Editing an antibody Fv against a Neobacillus DUF6508 protein

Target, a DUF6508 domain-containing protein from Neobacillus: MNYKKQIDYIPYFANDKTEFCKWISGYPNYDDRLGDFINSIYETDLLKKDYLDDINGKITDKDIIKAIPTSNFELLKSILTYYVRQERFCDGIWAMAAKEKVFLKILYRLREIVGQ

Starting Fv: VH: DVQLQESGPSLVKPSQTLSLTCSVTGDSITINDLSWIRKFPGNRLEYMGYVDWYDETDYNPSLKSRISITRDTSKNQYYLDLNSVTTEDTATYYCANLSSGYWGQGTLVTVSA VL: DIVLTQSPATLSVTPGNSVSLSCRASQSVRYLLHWYQQKSHESPRLLIKAASILESGIPSRFSGSGSGTDFTLSINSVETEDFGMYFCQQVYSDSVTFGGGTKLEIK

Structure prediction before any mutation:
């Protein structure tokens, strides 16, 4: 289990000045580093096929982000998958997740779990 | 601007494979993922499935045994294959990027002997 | 599968009046619900994304509200070009589903 490539994005997501996305004609033009981060997730075992099984009926809409700091590894993967995969059906999700520090919180928790 | 255009046969015989192509044109932006949706007579919409930039697919369970969605990024084309069709597969077929809400014009496919 | 129930099936309105269209989900879809308009012989047109965000180029007389299981599309002062079919779509689950539609017609 080597997630250093992903964990090394912590400074990127922690920077309050980063512009993660520019909206061009209603289309999100993402910062290249954000796209690279998403691509790096697809190179790992962090994405879960049945991620909604951990979320449905167990975590409310407002509680997903609050659950991150205490999540075990399987729940953390499901939450990460939820935010990564939802862009397929709703553009702008990645920018929102970056801006609201969701990816940052996931990476902090990932670092804790893997013994950094 | 991005445009999506469905193409393929308008008439298919029962038991054959329905094969459609979605061509993506417009500004240099590549569509990240592409879904297929069909509209039956009577205006009922059914999501069929998608393929994403990593060739990951997920299919409507009702179609999973006979559907395949693929792509060719060098041609900016996406493909739908639906095997073993019956007259109940008669519908208008759309390709769409559901993330942005862009839909093709749709193509009517009639399944008839 | 998440079932979306739209009501009413048909809504007759005199232009200038306001209407509300309902979409109810069989389970929570959070805010991940879209509203589409489809006129005869046209492709679906995205109106509202994520329950309440007005799509670029859509007139401000359209608005969306709700979360969880109960959603409303409102049209303030209906215009003649607004007549047609309206569908809700949930994108919370990987098995995307649509409502049965509401036909908005002239009274």
């Amino acid at each position: 289990m080597n997630y250093k490539k992903q964990i090394d994005y912590i400074p990127y997501f922690a920077n309050d000045k980063t512009e993660f996305c520019k909206w061009i004609s209603g289309y999100p033009n993402y910062d290249d580093r954000l796209g690279d981060f998403i691509n790096s997730i697809y190179e790992t075992d962090l994405l879960k096929k049945d991620y909604l099984d951990d979320i449905n009926g167990k975590i409310t809409d407002k509680d997903i982000i609050k659950a991150i700091p205490t999540s075990n590894f399987e729940l953390l993967k499901s939450i990460l998958t939820y935010y990564v995969r939802q862009e397929r059906f709703c553009d702008g999700i990645w920018a929102m997740a970056a801006k609201e520090k969701v990816f940052l919180k996931i990476l902090y928790r990932l670092r804790e779990i893997v013994g950094q | 601007d991005v445009q999506l255009q469905e193409s393929g046969p308008s008439l298919v015989k029962p038991s054959q494979t329905l094969s459609l192509t979605c061509s993506v044109t417009g500004d240099s932006i590549t569509i990240n993922d592409l879904s297929w949706i069909r509209k039956f007579p009577g205006n009922r919409l059914e999501y069929m499935g998608y393929v994403d930039w990593y060739d990951e697919t997920d299919y409507n369970p009702s179609l999973k045994s006979r559907i395949s969605i693929t792509r060719d990024t060098s041609k900016n084309q996406y493909y739908l294959d639906l095997n073993s069709v019956t007259t109940e597969d008669t519908a208008t077929y759309y390709c769409a990027n559901l993330s942005s809400g862009y839909w093709g014009q749709g193509t009517l496919v009639t399944v008839s002997a | 599968d998440i079932v979306l129930t739209q009501s009413p099936a048909t809504l007759s309105v005199t232009p200038g009046n306001s209407v509300s269209l309902s979409c109810r989900a069989s389970q929570s879809v959070r805010y991940l619900l879209h509203w589409y308009q489809q006129k005869s012989h046209e492709s679906p047109r995205l109106l509202i994304k994520a329950a309440s965000i007005l799509e670029s180029g859509i007139p401000s007389r359209f608005s969306g509200s709700g979360s969880g299981t109960d959603f409303t599309l409102s049209i303030n002062s209906v215009e003649t070009e607004d007549f047609g079919m309206y569908f809700c779509q949930q994108v919370y689950s990987d098995s995307v589903t649509f409502g049965g539609g509401t036909k908005l017609e002239i009274k």

The site is largely helical. Both antibody chains meet the target stretch from R85 to D91, while VH also reaches N39 and Y42, and VL reaches Y51, D61 and Y82. Binder residues carry VH or VL, unlabelled residues are the target's, and numbering is sequential along each chain. All structures and binding effects are computed, not measured, and may be mistaken. The reference is the best design so far, initially the starting Fv.

1. Q: VH Y54 hydrogen-bonds to N39 and touches Y42, VL V91 touches F89, and VH Y102 and VL S93 make little or no contact. Are VH Y54->F, VH Y102->S, VL V91->M and VL S93->D neutral together? A: No, they are predicted to be very detrimental. No reliable pose emerges, so contacts cannot explain why, though phenylalanine lacks tyrosine's hydrogen-bonding hydroxyl.

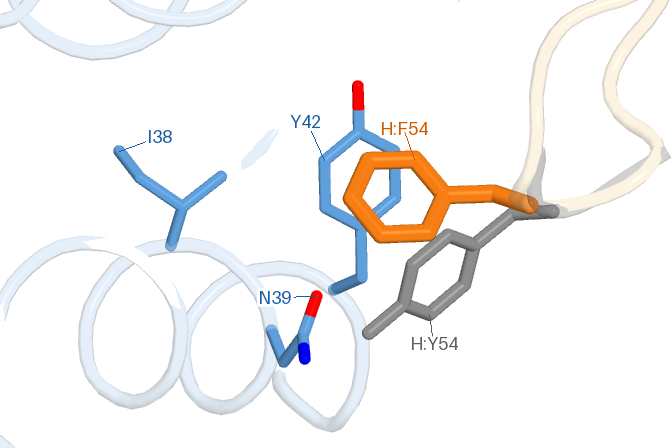
VH Y54->F laid onto the earlier pose near N39 and Y42, with the old side chain gray, the new orange and target residues blue. Each close-up shows one of several predicted models, with close polar atoms joined by dashes; only those that persist from model to model count as bonds in the text.

2. Q: VH T30 grazes Y27, VH Y54 bonds to N39, VH L98 touches F89, and VL D94 bonds to Y51 and R88. Do VH T30->R, VH Y54->K, VH L98->I and VL D94->E make binding tighter or looser? A: Tighter, by prediction, and this becomes the reference. VH R30 rests on Y27, VH K54 on Y42 and VH I98 on F89. The added Y27 contact may help offset lost polar bonds and VL E94's closeness to like-charged D50.

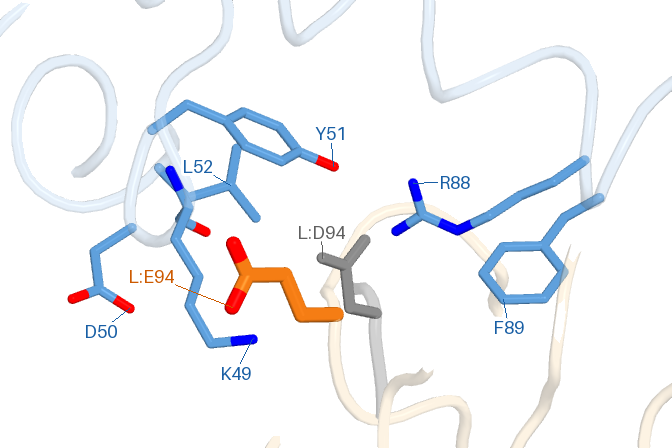
VL D94->E with D50, Y51 and R88.

3. Q: VH S99 lies along R88 to D91, and VL R30 contacts D61, I64 and Y82. Is VH S99->A with VL R30->L a predicted improvement? A: No, roughly equal. VH A99 keeps the backbone hydrogen bond to D91, which needs no hydroxyl. VL L30 touches T60 and Y82, perhaps compensating for arginine's lost contacts.

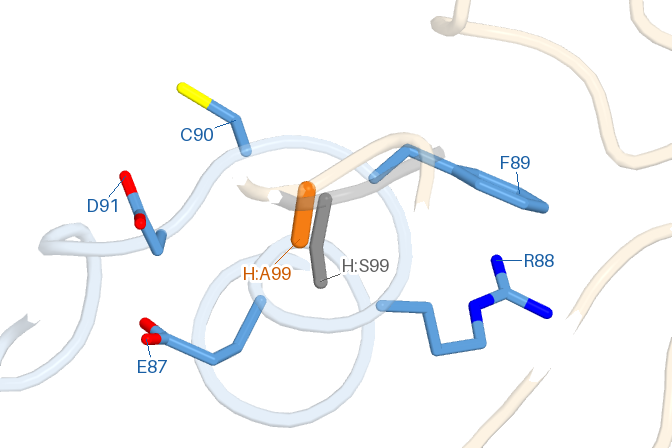
VH S99->A beside E87 through D91.

4. Q: VL Y31 touches I93 and VL V91 touches F89, while VH S100 grazes D91 and VL S93 grazes L52. How is binding affected by VH S100->I, VL Y31->L, VL V91->T and VL S93->F? A: Very negatively, in the model. VH I100 reaches Y27 and VL F93 reaches N56, but VL L31 loses contact. VL T91 puts a hydroxyl beside hydrophobic F89, a possible cost.

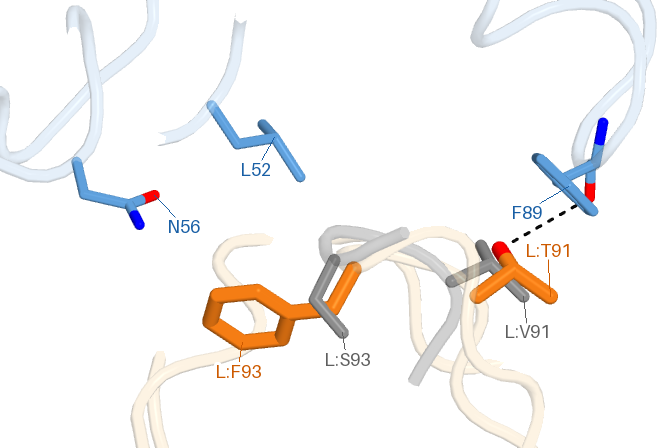
VL V91->T and VL S93->F with L52, N56 and F89.

5. Q: VH S99 sits against R88 to D91, and VL E94 against Y51. Do VH S99->Y and VL E94->V affect binding? A: They seem to: predicted binding weakens sharply. There is no dependable pose to inspect, but tyrosine may be too large where the two backbones meet.

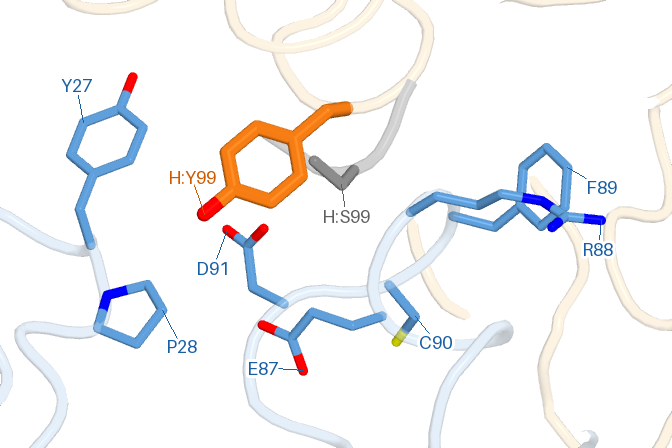
VH S99->Y with Y27 and E87 through D91.

6. Q: VL R30 and VL L32 both meet Y82, VL V91 meets F89, and VL S93 brushes L52. Would VL R30->P, VL L32->Y, VL V91->A and VL S93->W mature affinity? A: No, they greatly erode computed affinity. The pose is uncertain, leaving the cause open. Proline could distort its loop, and two new rings could crowd the interface.

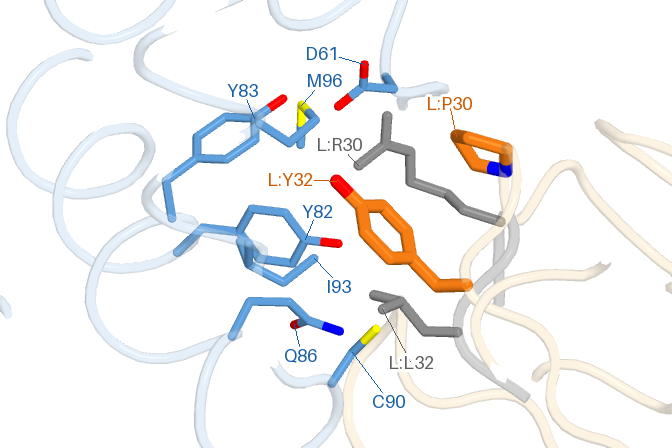
VL L32->Y and VL R30->P with D61, Y82 and Q86.

7. Q: VH S99 lines R88 to D91, and VL V96 touches F89. Is VH S99->A with VL V96->P neutral for binding? A: No, it is predicted to be beneficial, and both edits carry forward. VH A99 retains the D91 backbone bond, and VL P96 still meets F89. Such similar contacts explain little, though proline may stiffen its loop in a useful shape.

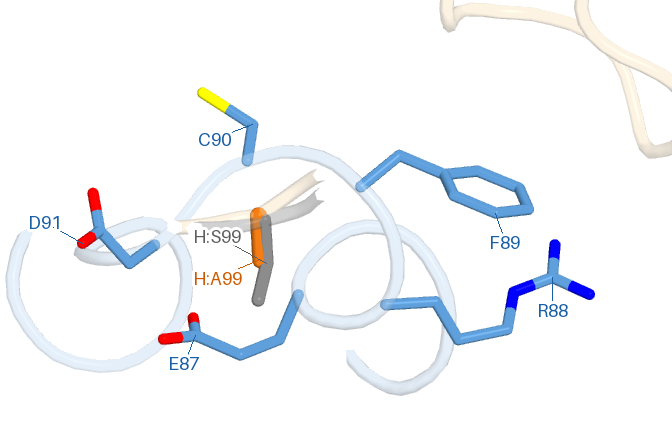
VH S99->A with F89, C90 and D91.

8. Q: VH Y50 and VH I98 touch F89, VL H34 hydrogen-bonds to its backbone, and VL R30 meets D61 and Y82. Do VH Y50->W, VH I98->M, VL R30->M and VL H34->F give a tighter or looser binder? A: Far looser, as modelled. VL F34 touches F89 and C90 but cannot form histidine's hydrogen bond, a plausible penalty. VH W50 also misses F89, and the salt bridge from VL K49 to D91 disappears.

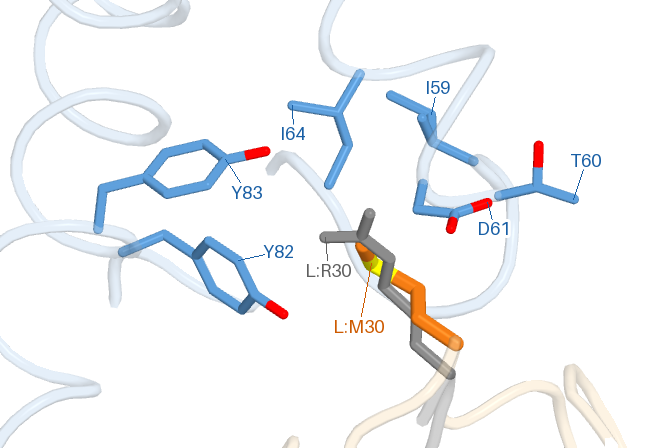
VL R30->M with T60, D61, I64 and Y82.

9. Q: VH Y50 and VH I98 contact F89, VH D52 pairs with R85, and VL E94 touches Y51. Are VH Y50->W, VH D52->S, VH I98->V and VL E94->D predicted to improve on the reference? A: No, they come out about level. VH S52 lets go of R85, but VL D94 bridges to R85 and R88, and VH D58 to R85. These acids may replace the one removed.

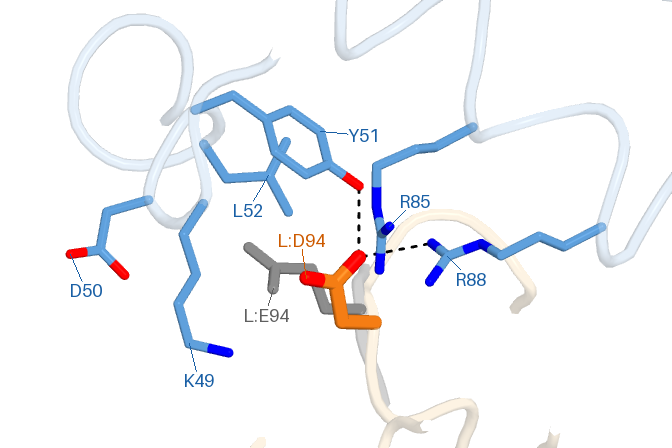
VL E94->D with Y51, R85 and R88.

10. Q: VH Y50 touches R88 and F89, VH Y102 bonds to Y27, VL Q27 grazes N56, and VL S28 bonds to D61. How is binding affected by VH Y50->G, VH Y102->N, VL Q27->L and VL S28->H? A: By prediction, it isn't, really. Of the four, only VH N102 keeps a contact. New bonds from VH R30 to I24 and VH D58 to R85 may balance the losses.

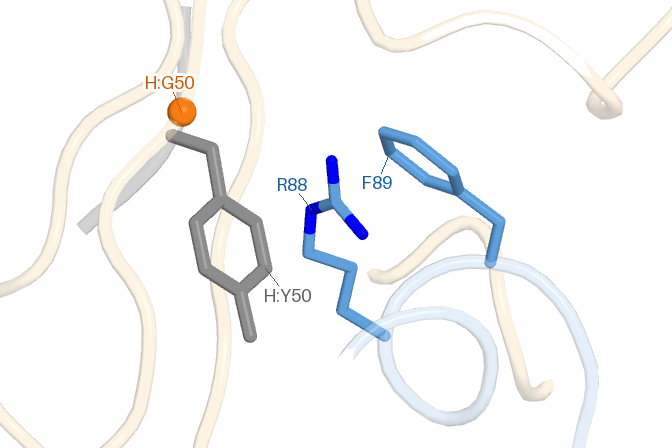
VH Y50->G with R88 and F89.

11. Q: VH R30 touches Y27, VH S35 grazes F89, VH S100 hydrogen-bonds to D91, and VL L32 lies against Y82, Q86 and C90. Do VH R30->I, VH S35->G, VH S100->D and VL L32->N affect binding? A: Apparently: modelled binding weakens. VH I30 and VH G35 make no lasting contact, VH D100 faces like-charged D91, and VL N32 only hydrogen-bonds to Y82. Repulsion and lost packing could both contribute.

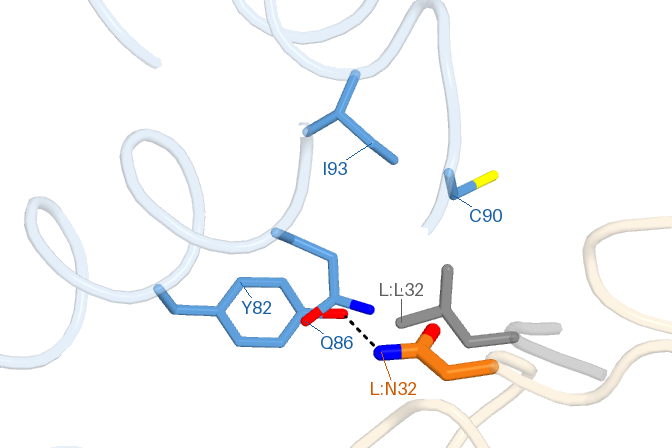
VL L32->N with Y82, Q86 and C90.

12. Q: VH E56 skims Y42 and R85, VL R30 meets D61 and Y82, and VH D58 and VL E55 lack stable contacts. Would VH E56->I, VH D58->G, VL R30->L and VL E55->H count as affinity-maturing? A: Yes, predicted affinity rises, making this the reference. VH I56 settles against Y42 and R85, and VL L30 against K58, I59, T60 and Y82, while the other two stay uninvolved. Added nonpolar packing probably helps, though no edit is isolated.

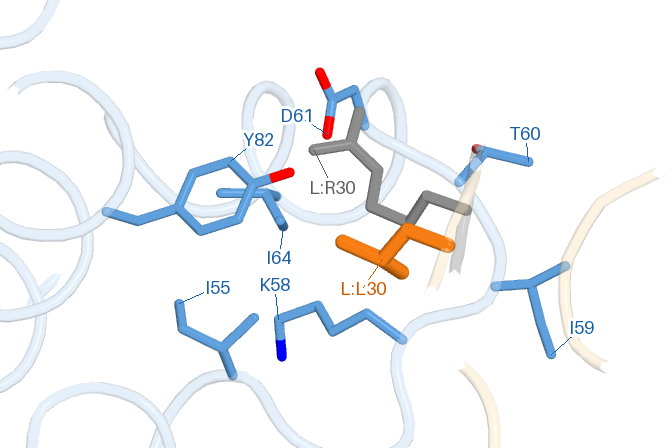
VL R30->L with K58, I59, T60 and Y82.

13. Q: VH Y50 now hydrogen-bonds to R85 and R88, and VH K54 to N39. Is VH Y50->D with VH K54->L neutral? A: No, the computed effect is strongly detrimental. VH D50 gains a salt bridge to R88, but VH L54 touches only Y42, and VH A99 and VH S100 lose their D91 hydrogen bonds. One new charge pair may not repay so many losses.

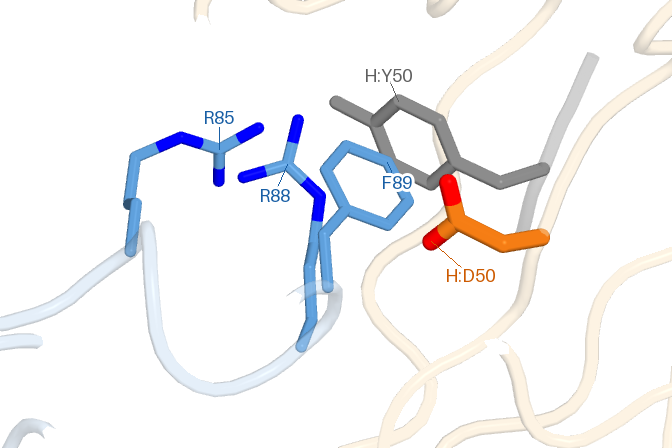
VH Y50->D with R85, R88 and F89.

14. Q: VH D33 touches R88, VL S28 bonds to K58, VL L30 meets K58 to T60 and Y82, and VL Y31 touches D61. Do VH D33->S, VL S28->A, VL L30->Q and VL Y31->L tighten or loosen binding? A: Neither; expected affinity about matches the reference. VL A28 and VL L31 lose contact, but VH S33 hydrogen-bonds to the backbone of R88, and VL Q30 to that of K58 and T60, perhaps an even trade.

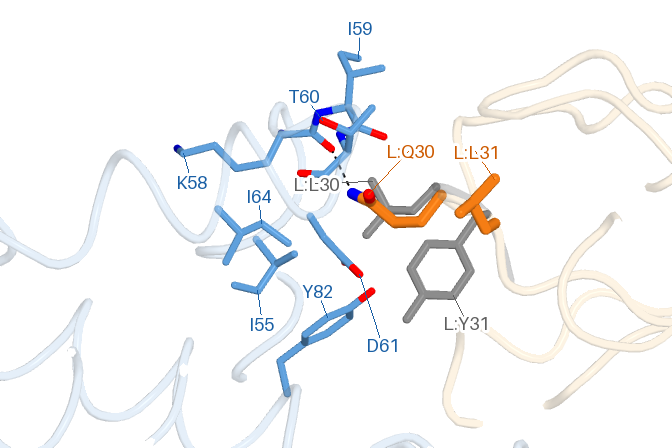
VL L30->Q and VL Y31->L with K58 through D61.

15. Q: VL Y31 touches D61, VL Y92 meets L52 and I55 and bonds to N56, and VH I31 and VL I53 have no regular partner. Are VH I31->V, VL Y31->F, VL I53->T and VL Y92->F a predicted improvement? A: No, roughly equal. VL F31 adds I93 and M96, while VL F92 swaps the N56 bond for contact with Y82. Both hydroxyls appear dispensable here.

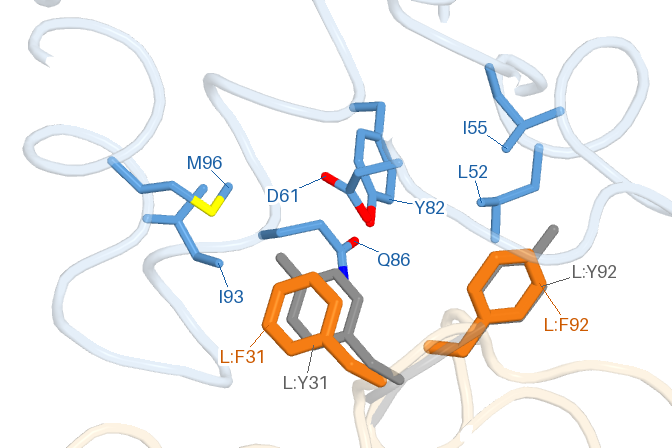
VL Y92->F and VL Y31->F with L52, D61, Y82 and I93.

16. Q: VH D33 and VL E94 meet R88, while VH A99 and VL V91 touch F89 and make backbone bonds to D91 and Q86, respectively. How is binding affected by VH D33->E, VH A99->I, VL V91->T and VL E94->D? A: Very negatively, by prediction. Both acids still reach R88, but both backbone bonds vanish, as does VL H34's hold on F89 and C90. Branched isoleucine may wedge this region apart, and threonine may suit F89 poorly.

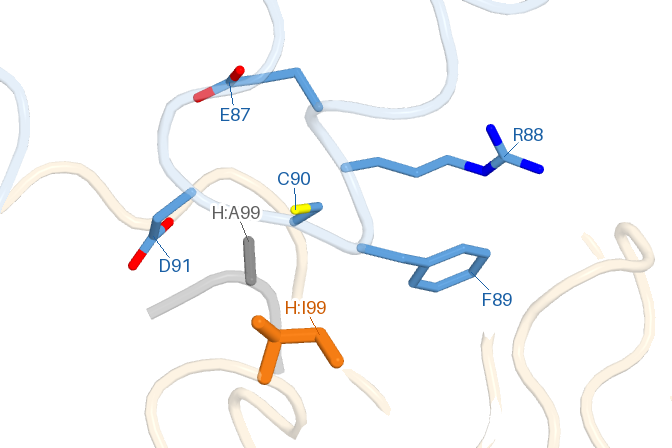
VH A99->I beside E87 through D91.

Design 12 is the best overall, predicted to bind far better than the start. It carries the edits of designs 2, 7 and 12.

Final Fv: VH: DVQLQESGPSLVKPSQTLSLTCSVTGDSIRINDLSWIRKFPGNRLEYMGYVDWKDITGYNPSLKSRISITRDTSKNQYYLDLNSVTTEDTATYYCANIASGYWGQGTLVTVSA VL: DIVLTQSPATLSVTPGNSVSLSCRASQSVLYLLHWYQQKSHESPRLLIKAASILHSGIPSRFSGSGSGTDFTLSINSVETEDFGMYFCQQVYSESPTFGGGTKLEIK

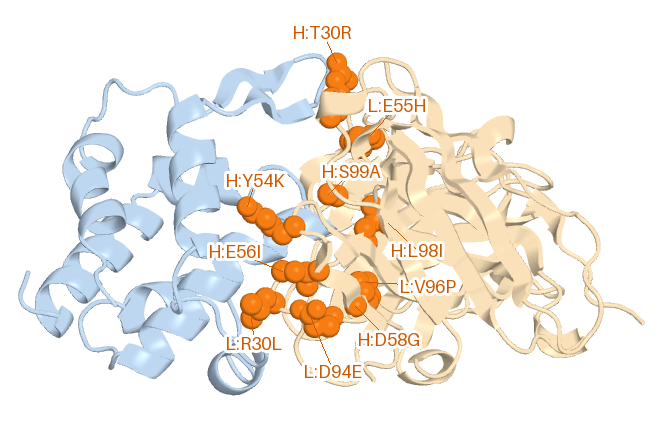
The final complex, with the target pale blue, the binder pale orange and side chains that differ from the start as orange spheres.

The predictions favor a close, mostly nonpolar fit around F89, from VH I98, VL V91 and VL P96, with VL H34 bonding to its backbone. Beside D91, they favor a small residue at VH 99 and a hydrogen-bond donor at VH 100. VH D52 and VL E94 supply acids for R85 and R88, although other arrangements fare similarly. Farther out, the favored design sets hydrophobic VH W53 and VH I56 against Y42, VL L30 and VL L32 against Y82, and a ring at VL 92 against L52, while VH R30 covers Y27 and polar VH K54 bonds to N39.

The predictions disfavor designs with bulk at VH 99, an acid at VH 100, a purely nonpolar residue at VH 54 or VL 34, or any tested replacement of VL V91. Because these edits always come with others, each warning is an inference.